The target is a magnesium transporter from Methylophaga, possibly a single domain of it.

Target sequence: MIFLIFTEEGLLEAAEEIEQHQASVWINPTLENNTVIENLSKAGCAISVLLDEIDANNEKAVMQALTHVESQTTDTEIYVELS

Starting nanobody, numbered sequentially along the chain: EVQLVESGGGLVQPGGSLTLSCAASGFSVSENFMAWYRQAPGKKRELVAGITSHGATVYMDSVKGRFTISRDNAKNSVYLQMNSLRAEDTAVYYCATLFEERDEDDDDLHEYILWGQGTLVTVSS

Here is the predicted structure of the unmutated complex.
């Protein structure tokens, strides 16, 4: 199970579910040092940082990010933060 | 010529179900990330569901467990099964893909979103 998270608000909303499932999380670079991410990492969740900052309102950028994330994993479920 | 054509929209009561279809022409749905977006009146267009070339599925949180995306490679089509519909699901639904096209000058690839024309889903009592 993979979560793709773009904003601090989305991270806060999903944090409990991410930890409960021991999910992998892909985040925007500006979230790399967020305390919630540090806590999820300590809880055993895999953390990956996107190469470029993704605006959730940019449909092309979101699709490109999803294609990249999918190419890096064999997981069959990806959840994307609400924009 | 590449094309996406949606169908299956209509009027449905809350709690009802609809199946949307997206027929592709000029390329293979099995080789592309295929997505459903929706746009409600006065709102921006948002990703609803997607299916990767490898069969991984993507959903926005609010439709998880209610909507199911699937692909039929033989019919070159993608489907969105919508169950437990709510008034907030009222929108124009668009089929979309990230499409690559080679520049005639060189090996440069150009990526753009190919959109369908949309199909209207209205959830109302």
């Amino acid at each position: 199970m993979i979560f793709l998270i773009f904003t601090e608000e989305g991270l806060l909303e999903a944090a409990e579910e991410i930890e409960q499932h021991q999910a992998s999380v892909w985040i925007n670079p500006t979230l790399e040092n967020n305390t919630v991410i540090e806590n999820l990492s300590k809880a055993g969740c895999a953390i990956s940082v996107l190469l470029d900052e993704i605006d959730a309102n940019n449909e092309k950028a979101v699709m490109q990010a999803l294609t990249h994330v999918e190419s890096q994993t064999t997981d069959t479920e990806i959840y994307v933060e609400l924009s | 010529e590449v094309q996406l054509v949606e169908s299956g929209g209509g009027l449905v009561q809350p709690g009802g179900s609809l199946t949307l279809s997206c027929a592709a022409s000029g390329f293979s749905v099995s080789e592309n990330f295929m997505a459903w977006y929706r746009q409600a009146p006065g709102k921006k267009r948002e990703l609803v569901a997607g299916i990767t070339s490898h069969g991984a599925t993507v959903y926005m949180d609010s439709v998880k467990g209610r909507f199911t995306i699937s692909r039929d490679n033989a019919k070159n089509s993608v489907y969105l099964q919508m169950n437990s519909l709510r008034a907030e699901d009222t929108a124009v639904y668009y089929c979309a893909t990230l499409f690559e096209e080679r520049d005639e000058d060189d090996d440069d690839l150009h990526e753009y979103i190919l959109w369908g024309q949309g199909t209207l889903v209205t959830v109302s009592s």

All structures and effects here come from comparing computed models, not from measurements.

## Mutant 1

The template, meaning the best design so far, is at first the starting nanobody. Its V58, in CDR2, rests against target L66, I78 and V80, and its I113, in CDR3, against target E59, K60 and M63. Does V58->E + I113->M do anything to binding at all?

Prediction: Yes, it weakens it greatly. The mutant cannot be placed reliably on the target, so its contacts are unknown. Pushing a charge into a hydrophobic patch is a plausible cause, though neither mutation is tested alone.

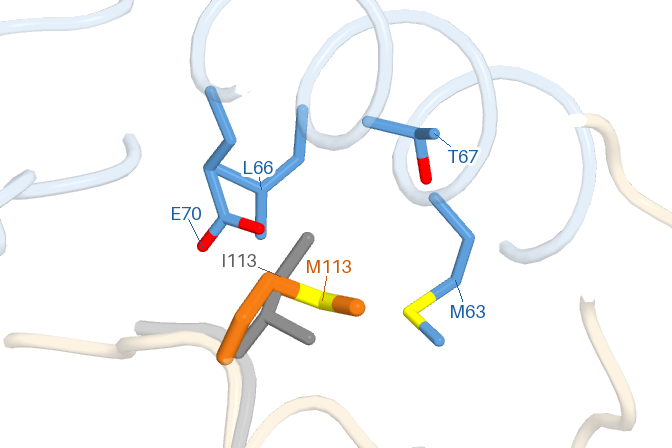
I113->M near target M63, L66, T67 and E70, with the old binder overlaid on the new pose, the old side chain gray, the new one orange and target residues blue. The close-ups each come from a single predicted structure, whose polar contacts are dashed; the description keeps to bonds found in a majority of the models.

## Mutant 2

The binder's A56, in CDR2, touches only target T76. Does the A56->I mutant bind less or more avidly than the template?

Prediction: More avidly, and it becomes the template. I56 reaches target E70 and I78 as well as T76, probably filling space between helix and strand. Binder Y59 gains contact with target Y79 and a backbone hydrogen bond to V80, while binder Y37 bonds to the backbone of target E59.

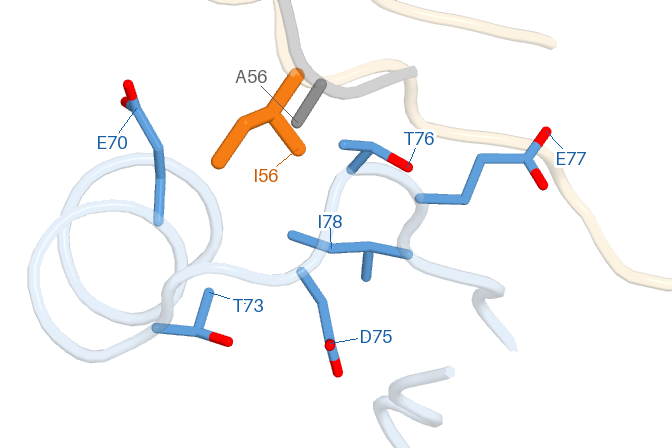
A56->I among target E70, T76, E77 and I78.

## Mutant 3

Binder V58 now lies against target L66 and I78, and binder I113 still meets target E59, K60 and M63. What consequence does V58->I + I113->W have for binding?

Prediction: Binding becomes much weaker, and no dependable bound arrangement emerges. Both residues stay hydrophobic but grow, so crowding at either site could be responsible.

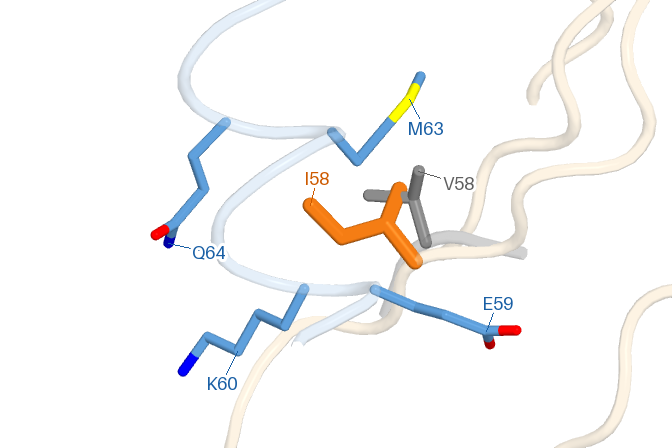
V58->I with target E59, K60, M63 and Q64, the old binder overlaid on the new pose.

## Mutant 4

In CDR1, F33 covers target M63 and L66, while binder I56 touches target E70, T76 and I78. Does F33->K + I56->V leave binding intact?

Prediction: No, it impairs binding. K33 keeps the helix contacts, adds target T67 and forms a salt bridge with E70. However, V56 no longer reaches E70, and binder R45 loses its salt bridge to target E59. These losses, or the cost of placing lysine beside hydrophobic residues, may outweigh the new charge pair.

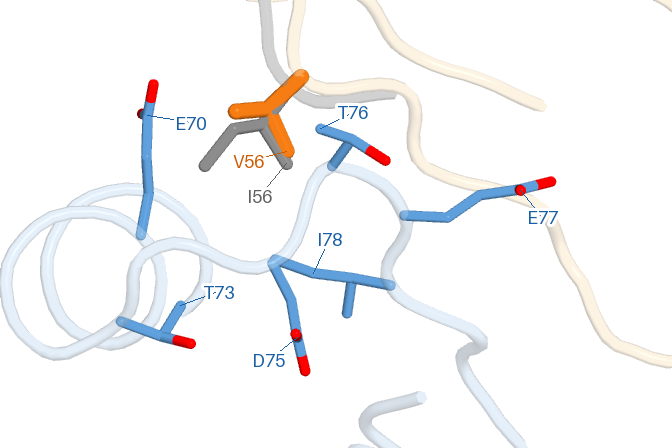
I56->V beside target E70, T76, E77 and I78.

## Mutant 5

The backbone of binder T57, in CDR2, hydrogen-bonds to that of target T76 and I78, and its neighbor V58 sits on target L66 and I78. Would the nanobody bind better or worse after T57->R + V58->Q?

Prediction: Far worse, apparently. The modelled complex is too uncertain to read contacts from. Polar glutamine probably suits the hydrophobic patch poorly, but the arginine may also contribute.

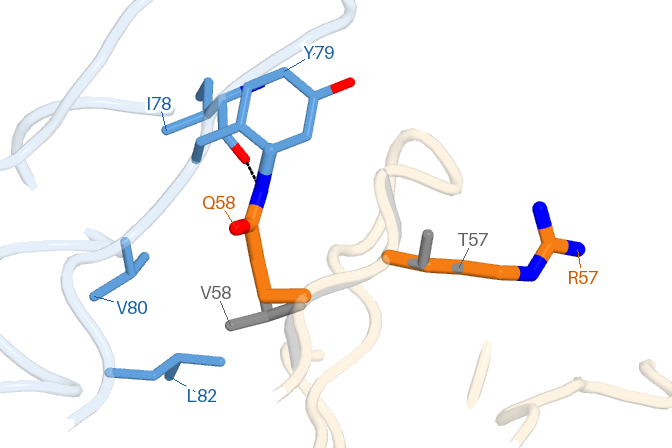
T57->R + V58->Q with target I78, Y79, V80 and L82, the old binder superimposed on the new pose.

## Mutant 6

Binder N32, in CDR1, makes no lasting contact with the target. Does N32->R affect binding at all?

Prediction: Yes, it weakens it. R32 finds no steady partner on the target either, so the contacts do not explain the loss.

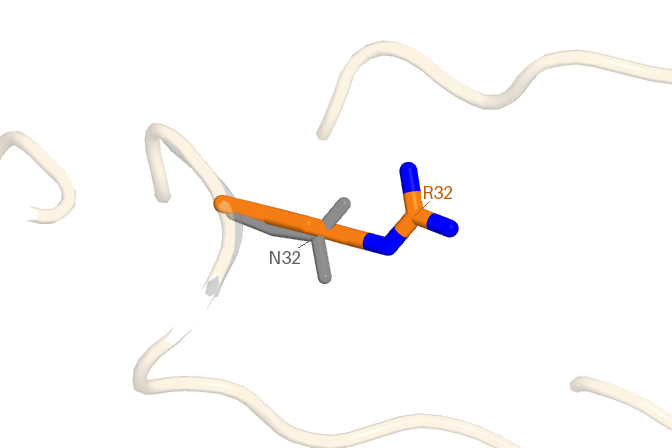
N32->R, with no target residue near enough to draw.

## Mutant 7

In CDR3, T97 only grazes target M63, whereas I113 lies against target E59, K60 and M63. Is T97->Y + I113->L a less or more avid binder than the template?

Prediction: Less avid. Y97 still hardly reaches M63, and L113 loses target K60. Binder A35 picks up M63, but binder T52 loses a hydrogen bond to target E70. The tyrosine seems to add bulk without useful contact, and leucine may fit the helix less well than isoleucine.

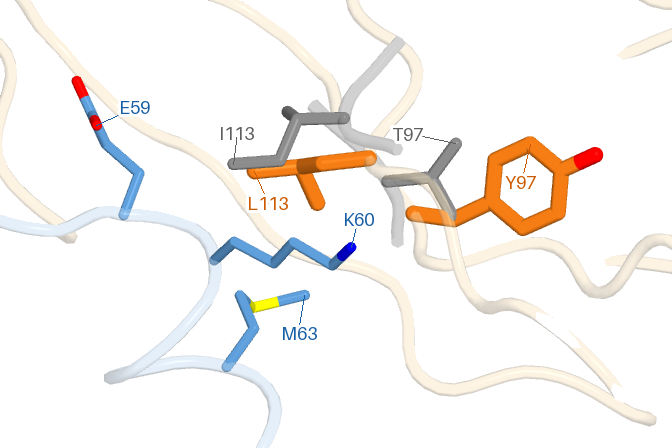
T97->Y + I113->L beside target E59, K60 and M63.

## Mutant 8

Binder Y59, in CDR2, pairs its backbone with target I78 and V80 and leans on target Y79. What does Y59->F mean for binding?

Prediction: Binding is about unchanged, and the template keeps tyrosine. F59 makes the same contacts, which suggests that the hydroxyl is dispensable where the hydrogen bonds come from the backbone.

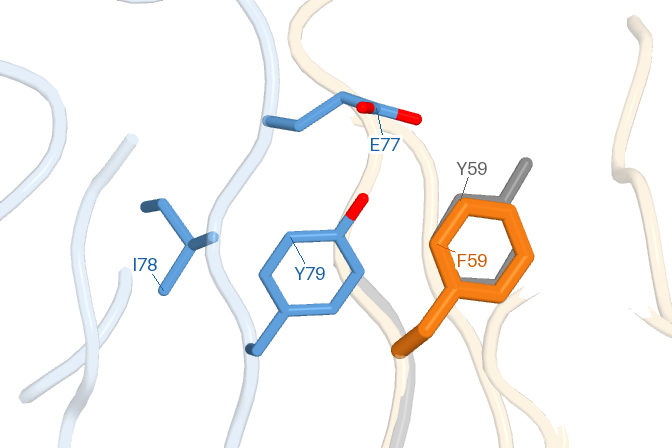
Y59->F alongside target E77, I78 and Y79.

## Mutant 9

Binder V58 nestles against target L66 and I78, and binder T97 brushes target M63. Does V58->L + T97->L leave binding intact?

Prediction: No, it impairs binding severely, leaving no trustworthy model of the complex. Leucine is longer than valine and branches differently, so hydrophobicity alone may not suffice at position 58. The effect of L97 cannot be separated out.

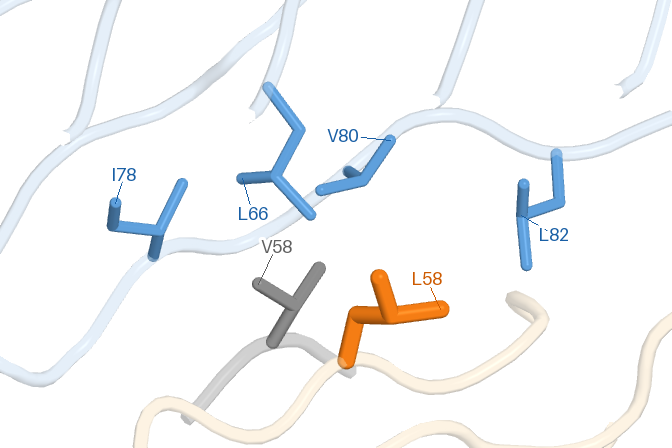
V58->L with target L66, I78, V80 and L82.

## Mutant 10

Binder F33 contacts target M63 and L66, while H54, in CDR2, touches and hydrogen-bonds to target E70. Would binding be better or worse after F33->L + H54->R?

Prediction: Far better, and both mutations enter the template. L33 keeps the helix contacts and adds target T67. R54 stays against E70 and hydrogen-bonds to the backbones of target E70 and T73. Binder S53 also gains a bond to E70, and binder I56 reaches target E77. Arginine plausibly has the length to engage carbonyls at the helix end, while leucine preserves a hydrophobic cover, but the gain belongs to the pair.

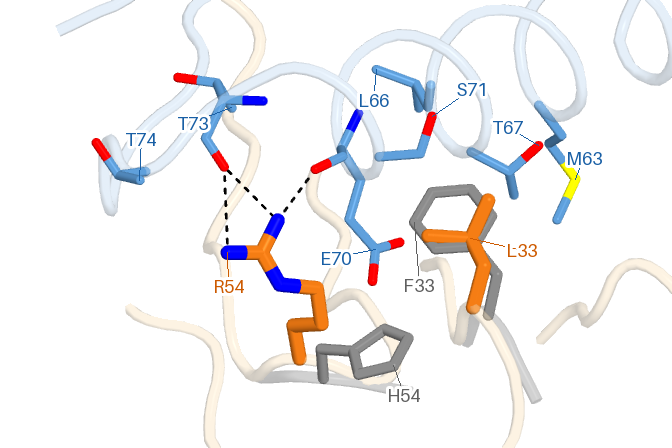
F33->L + H54->R along target M63, L66, T67, E70 and T73.

## Mutant 11

Binder I56 now spans target E70, T76, E77 and I78, and L98, in CDR3, rests on target M63 and Q64. Does I56->S + L98->Y make any difference to binding?

Prediction: Yes, it weakens it greatly. S56 bonds to the backbone of target D75 but keeps only T76 of its former partners. Y98 adds target K60 and a hydrogen bond to Q64. Among other shifts, binder R54 gains a salt bridge to target E70 while binder S53 loses its bond there. The new polar contacts apparently fail to make up for lost packing.

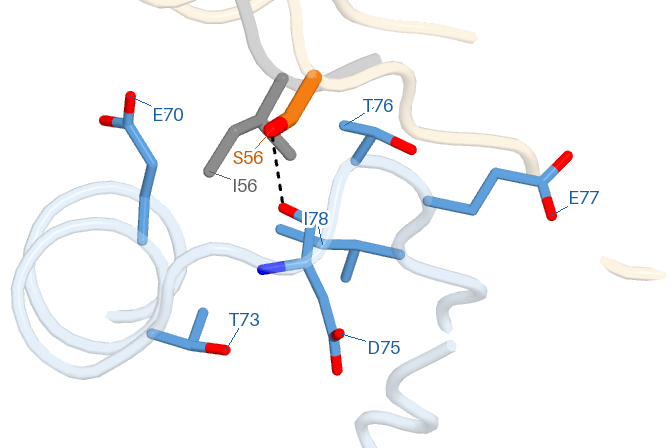
I56->S near target E70, D75, T76, E77 and I78.

## Mutant 12

The template's V58 touches target L66 and I78, and its L98 touches target M63 and Q64. Does the V58->L + L98->W mutant bind less or more avidly?

Prediction: Much less avidly, with no convincing placement on the target. L58 has now fared badly with different partner mutations, which casts suspicion on it, although tryptophan could also crowd the helix.

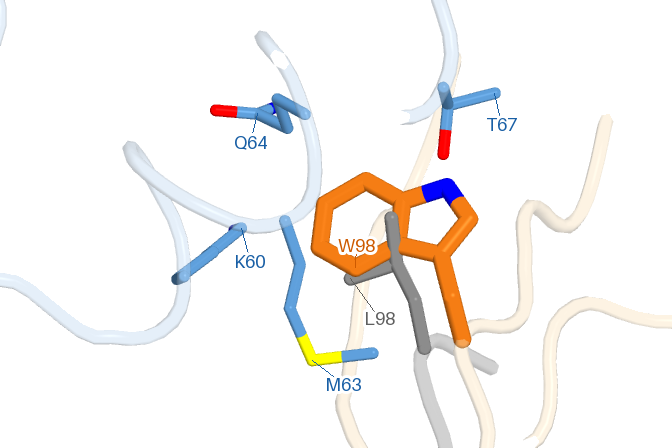
L98->W facing target K60, M63, Q64 and T67.

## Mutant 13

In CDR2, S53 hydrogen-bonds to target E70. Binder T57 pairs backbones with target T76 and I78, and its side chain also bonds to the T76 backbone. What consequence does S53->Y + T57->L have for binding?

Prediction: Binding becomes stronger, and this mutant is the new template. Y53 lies against E70 instead of bonding to it. L57 gives up the side-chain bond but retains the backbone pairing, and binder L47 gains contact with target V80. Added packing may more than repay the lost hydrogen bonds, though each mutation's share is unknown.

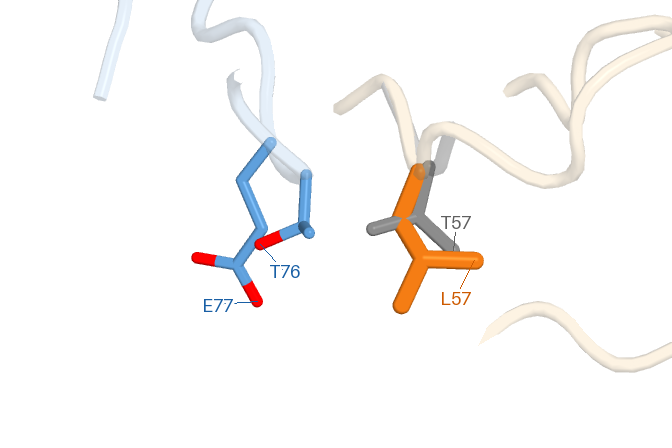
T57->L next to target T76 and E77.

## Mutant 14

Neither N32 in CDR1 nor D107 in CDR3 consistently touches the target. Does N32->R + D107->G leave binding intact?

Prediction: Yes, essentially untouched, and the template stands. Neither new residue engages the target. N32->R alone is unfavorable in Mutant 6, and the contacts do not reveal whether G107 or the newer template accounts for the difference.

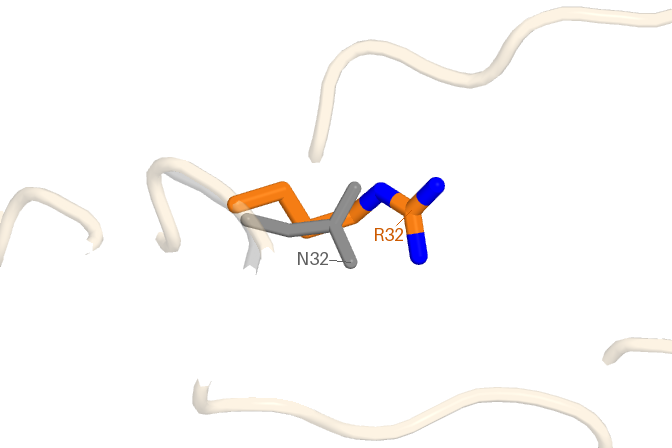
N32->R, with no target residue within drawing range.

## Mutant 15

Binder Y53 leans against target E70. Would the nanobody bind better or worse after Y53->H?

Prediction: Neither, it should be similar, so tyrosine stays. H53 hydrogen-bonds to E70 in place of the packing contact, apparently an even trade.

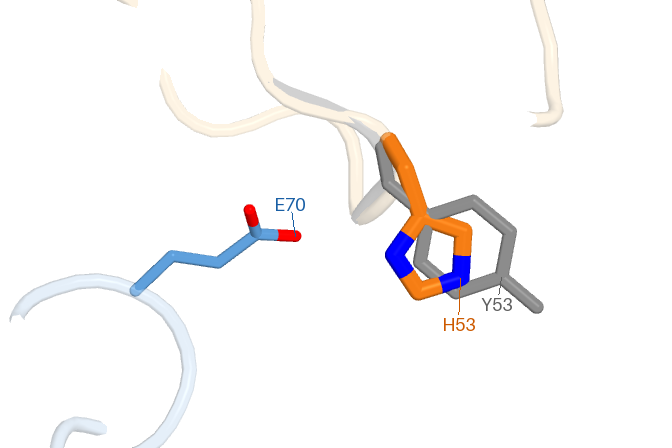
Y53->H beside target E70.

## Mutant 16

Binder I56 sits among target E70, T76, E77 and I78. Does I56->K do anything to binding?

Prediction: Not really, it is neutral, and isoleucine is retained. K56 touches target E70, D75 and T76 and hydrogen-bonds to the backbones of E70 and T73. Binder R54 loses those same bonds and its packing against E70, so lysine seems to take over a role that is already filled.

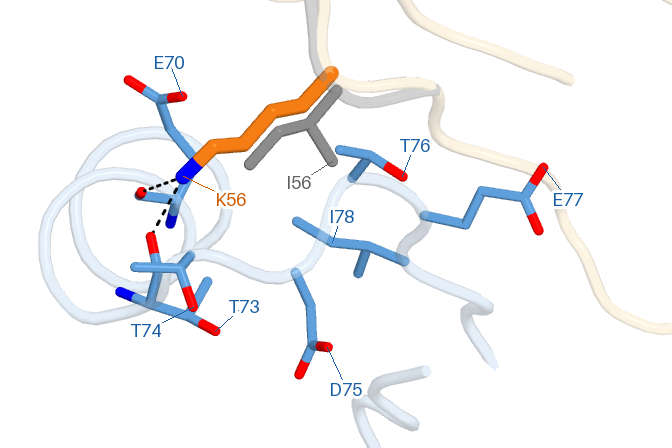
I56->K among target E70, T73, D75, T76 and I78.

## Mutant 17

Binder Y53 and I56 both contact target E70, and I56 also meets target T76, E77 and I78. Does Y53->N + I56->Y bind less or more avidly than the template?

Prediction: Far less avidly. N53 scarcely reaches E70. Y56 exchanges target E77 and I78 for T73 and D75, and bonds to the T73 backbone as binder R54 loses that bond. Poorer packing on both E70 and the strand is a possible cause. Since K56 loses the same strand contacts harmlessly, that loss alone is not enough to explain the result.

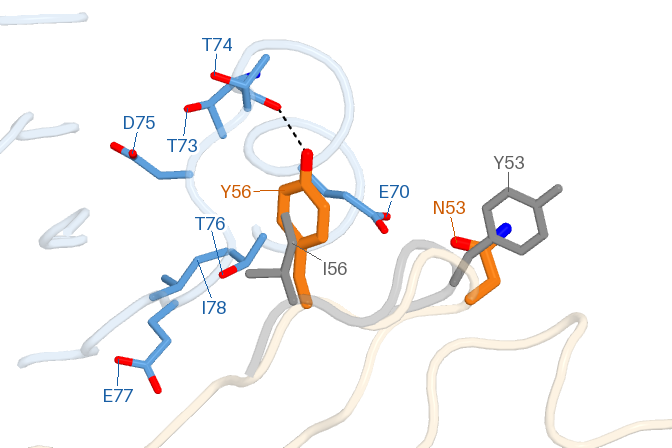
Y53->N + I56->Y near target E70, T73, D75, E77 and I78.

## Mutant 18

Binder L57 pairs its backbone with target T76 and I78, while binder V58 rests on target L66 and I78. What follows for binding from L57->V + V58->T?

Prediction: Binding becomes much weaker. Both positions keep their contacts, with V57 adding target E77 and T58 adding target V80, but binder D61 loses a backbone hydrogen bond to V80. Threonine resembles valine in shape, so burying its hydroxyl may be the cost, although V57 cannot be ruled out.

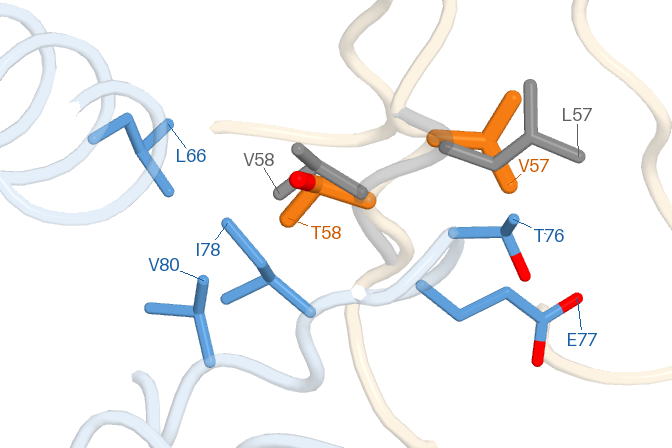
L57->V + V58->T against target L66, T76, E77, I78 and V80.

## The resulting design

The best predicted binder is Mutant 13, which carries F33->L + S53->Y + H54->R + A56->I + T57->L and is expected to bind far better than the starting nanobody.

Final sequence: EVQLVESGGGLVQPGGSLTLSCAASGFSVSENLMAWYRQAPGKKRELVAGITYRGILVYMDSVKGRFTISRDNAKNSVYLQMNSLRAEDTAVYYCATLFEERDEDDDDLHEYILWGQGTLVTVSS

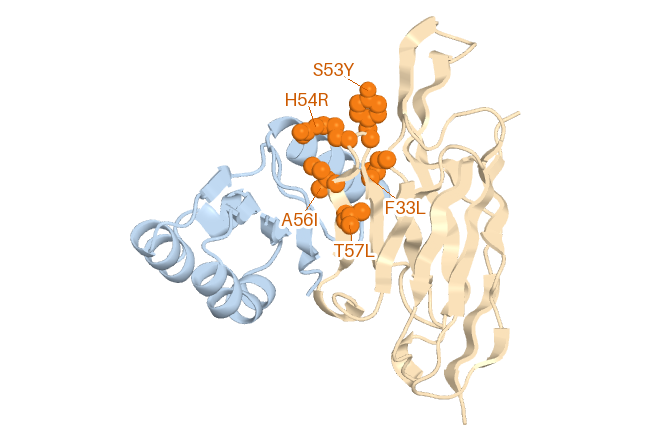
The whole final complex, with the target pale blue, the binder pale orange and side chains that differ from the start as orange spheres.

The predictions favor a binder whose CDR2 runs along the target's strand, with binder positions 57, 59 and framework 61 making backbone bonds to target T76, I78 and V80. Valine at 58 covers target L66 and I78, and position 56 prefers isoleucine to alanine, with lysine comparable. Tyrosine or phenylalanine serves at 59. Around target E70, the favored set is arginine at 54 and tyrosine or histidine at 53, with leucine nearby at 57.

On the helix, the models favor hydrophobic cover for target M63 from binder L33, Y37, L98 and I113. Framework R45 and K64 add salt bridges to target E59 and E17, respectively.

Above all, the predictions argue against replacing binder V58: every mutant that does so fares far worse, although each carries a second mutation. With the same caveat, they disfavor serine, valine or tyrosine at 56, lysine at 33, larger residues at 97 or 98, and replacing I113. An extra hydrogen bond or salt bridge is no assurance of a predicted gain when it comes at the expense of existing packing.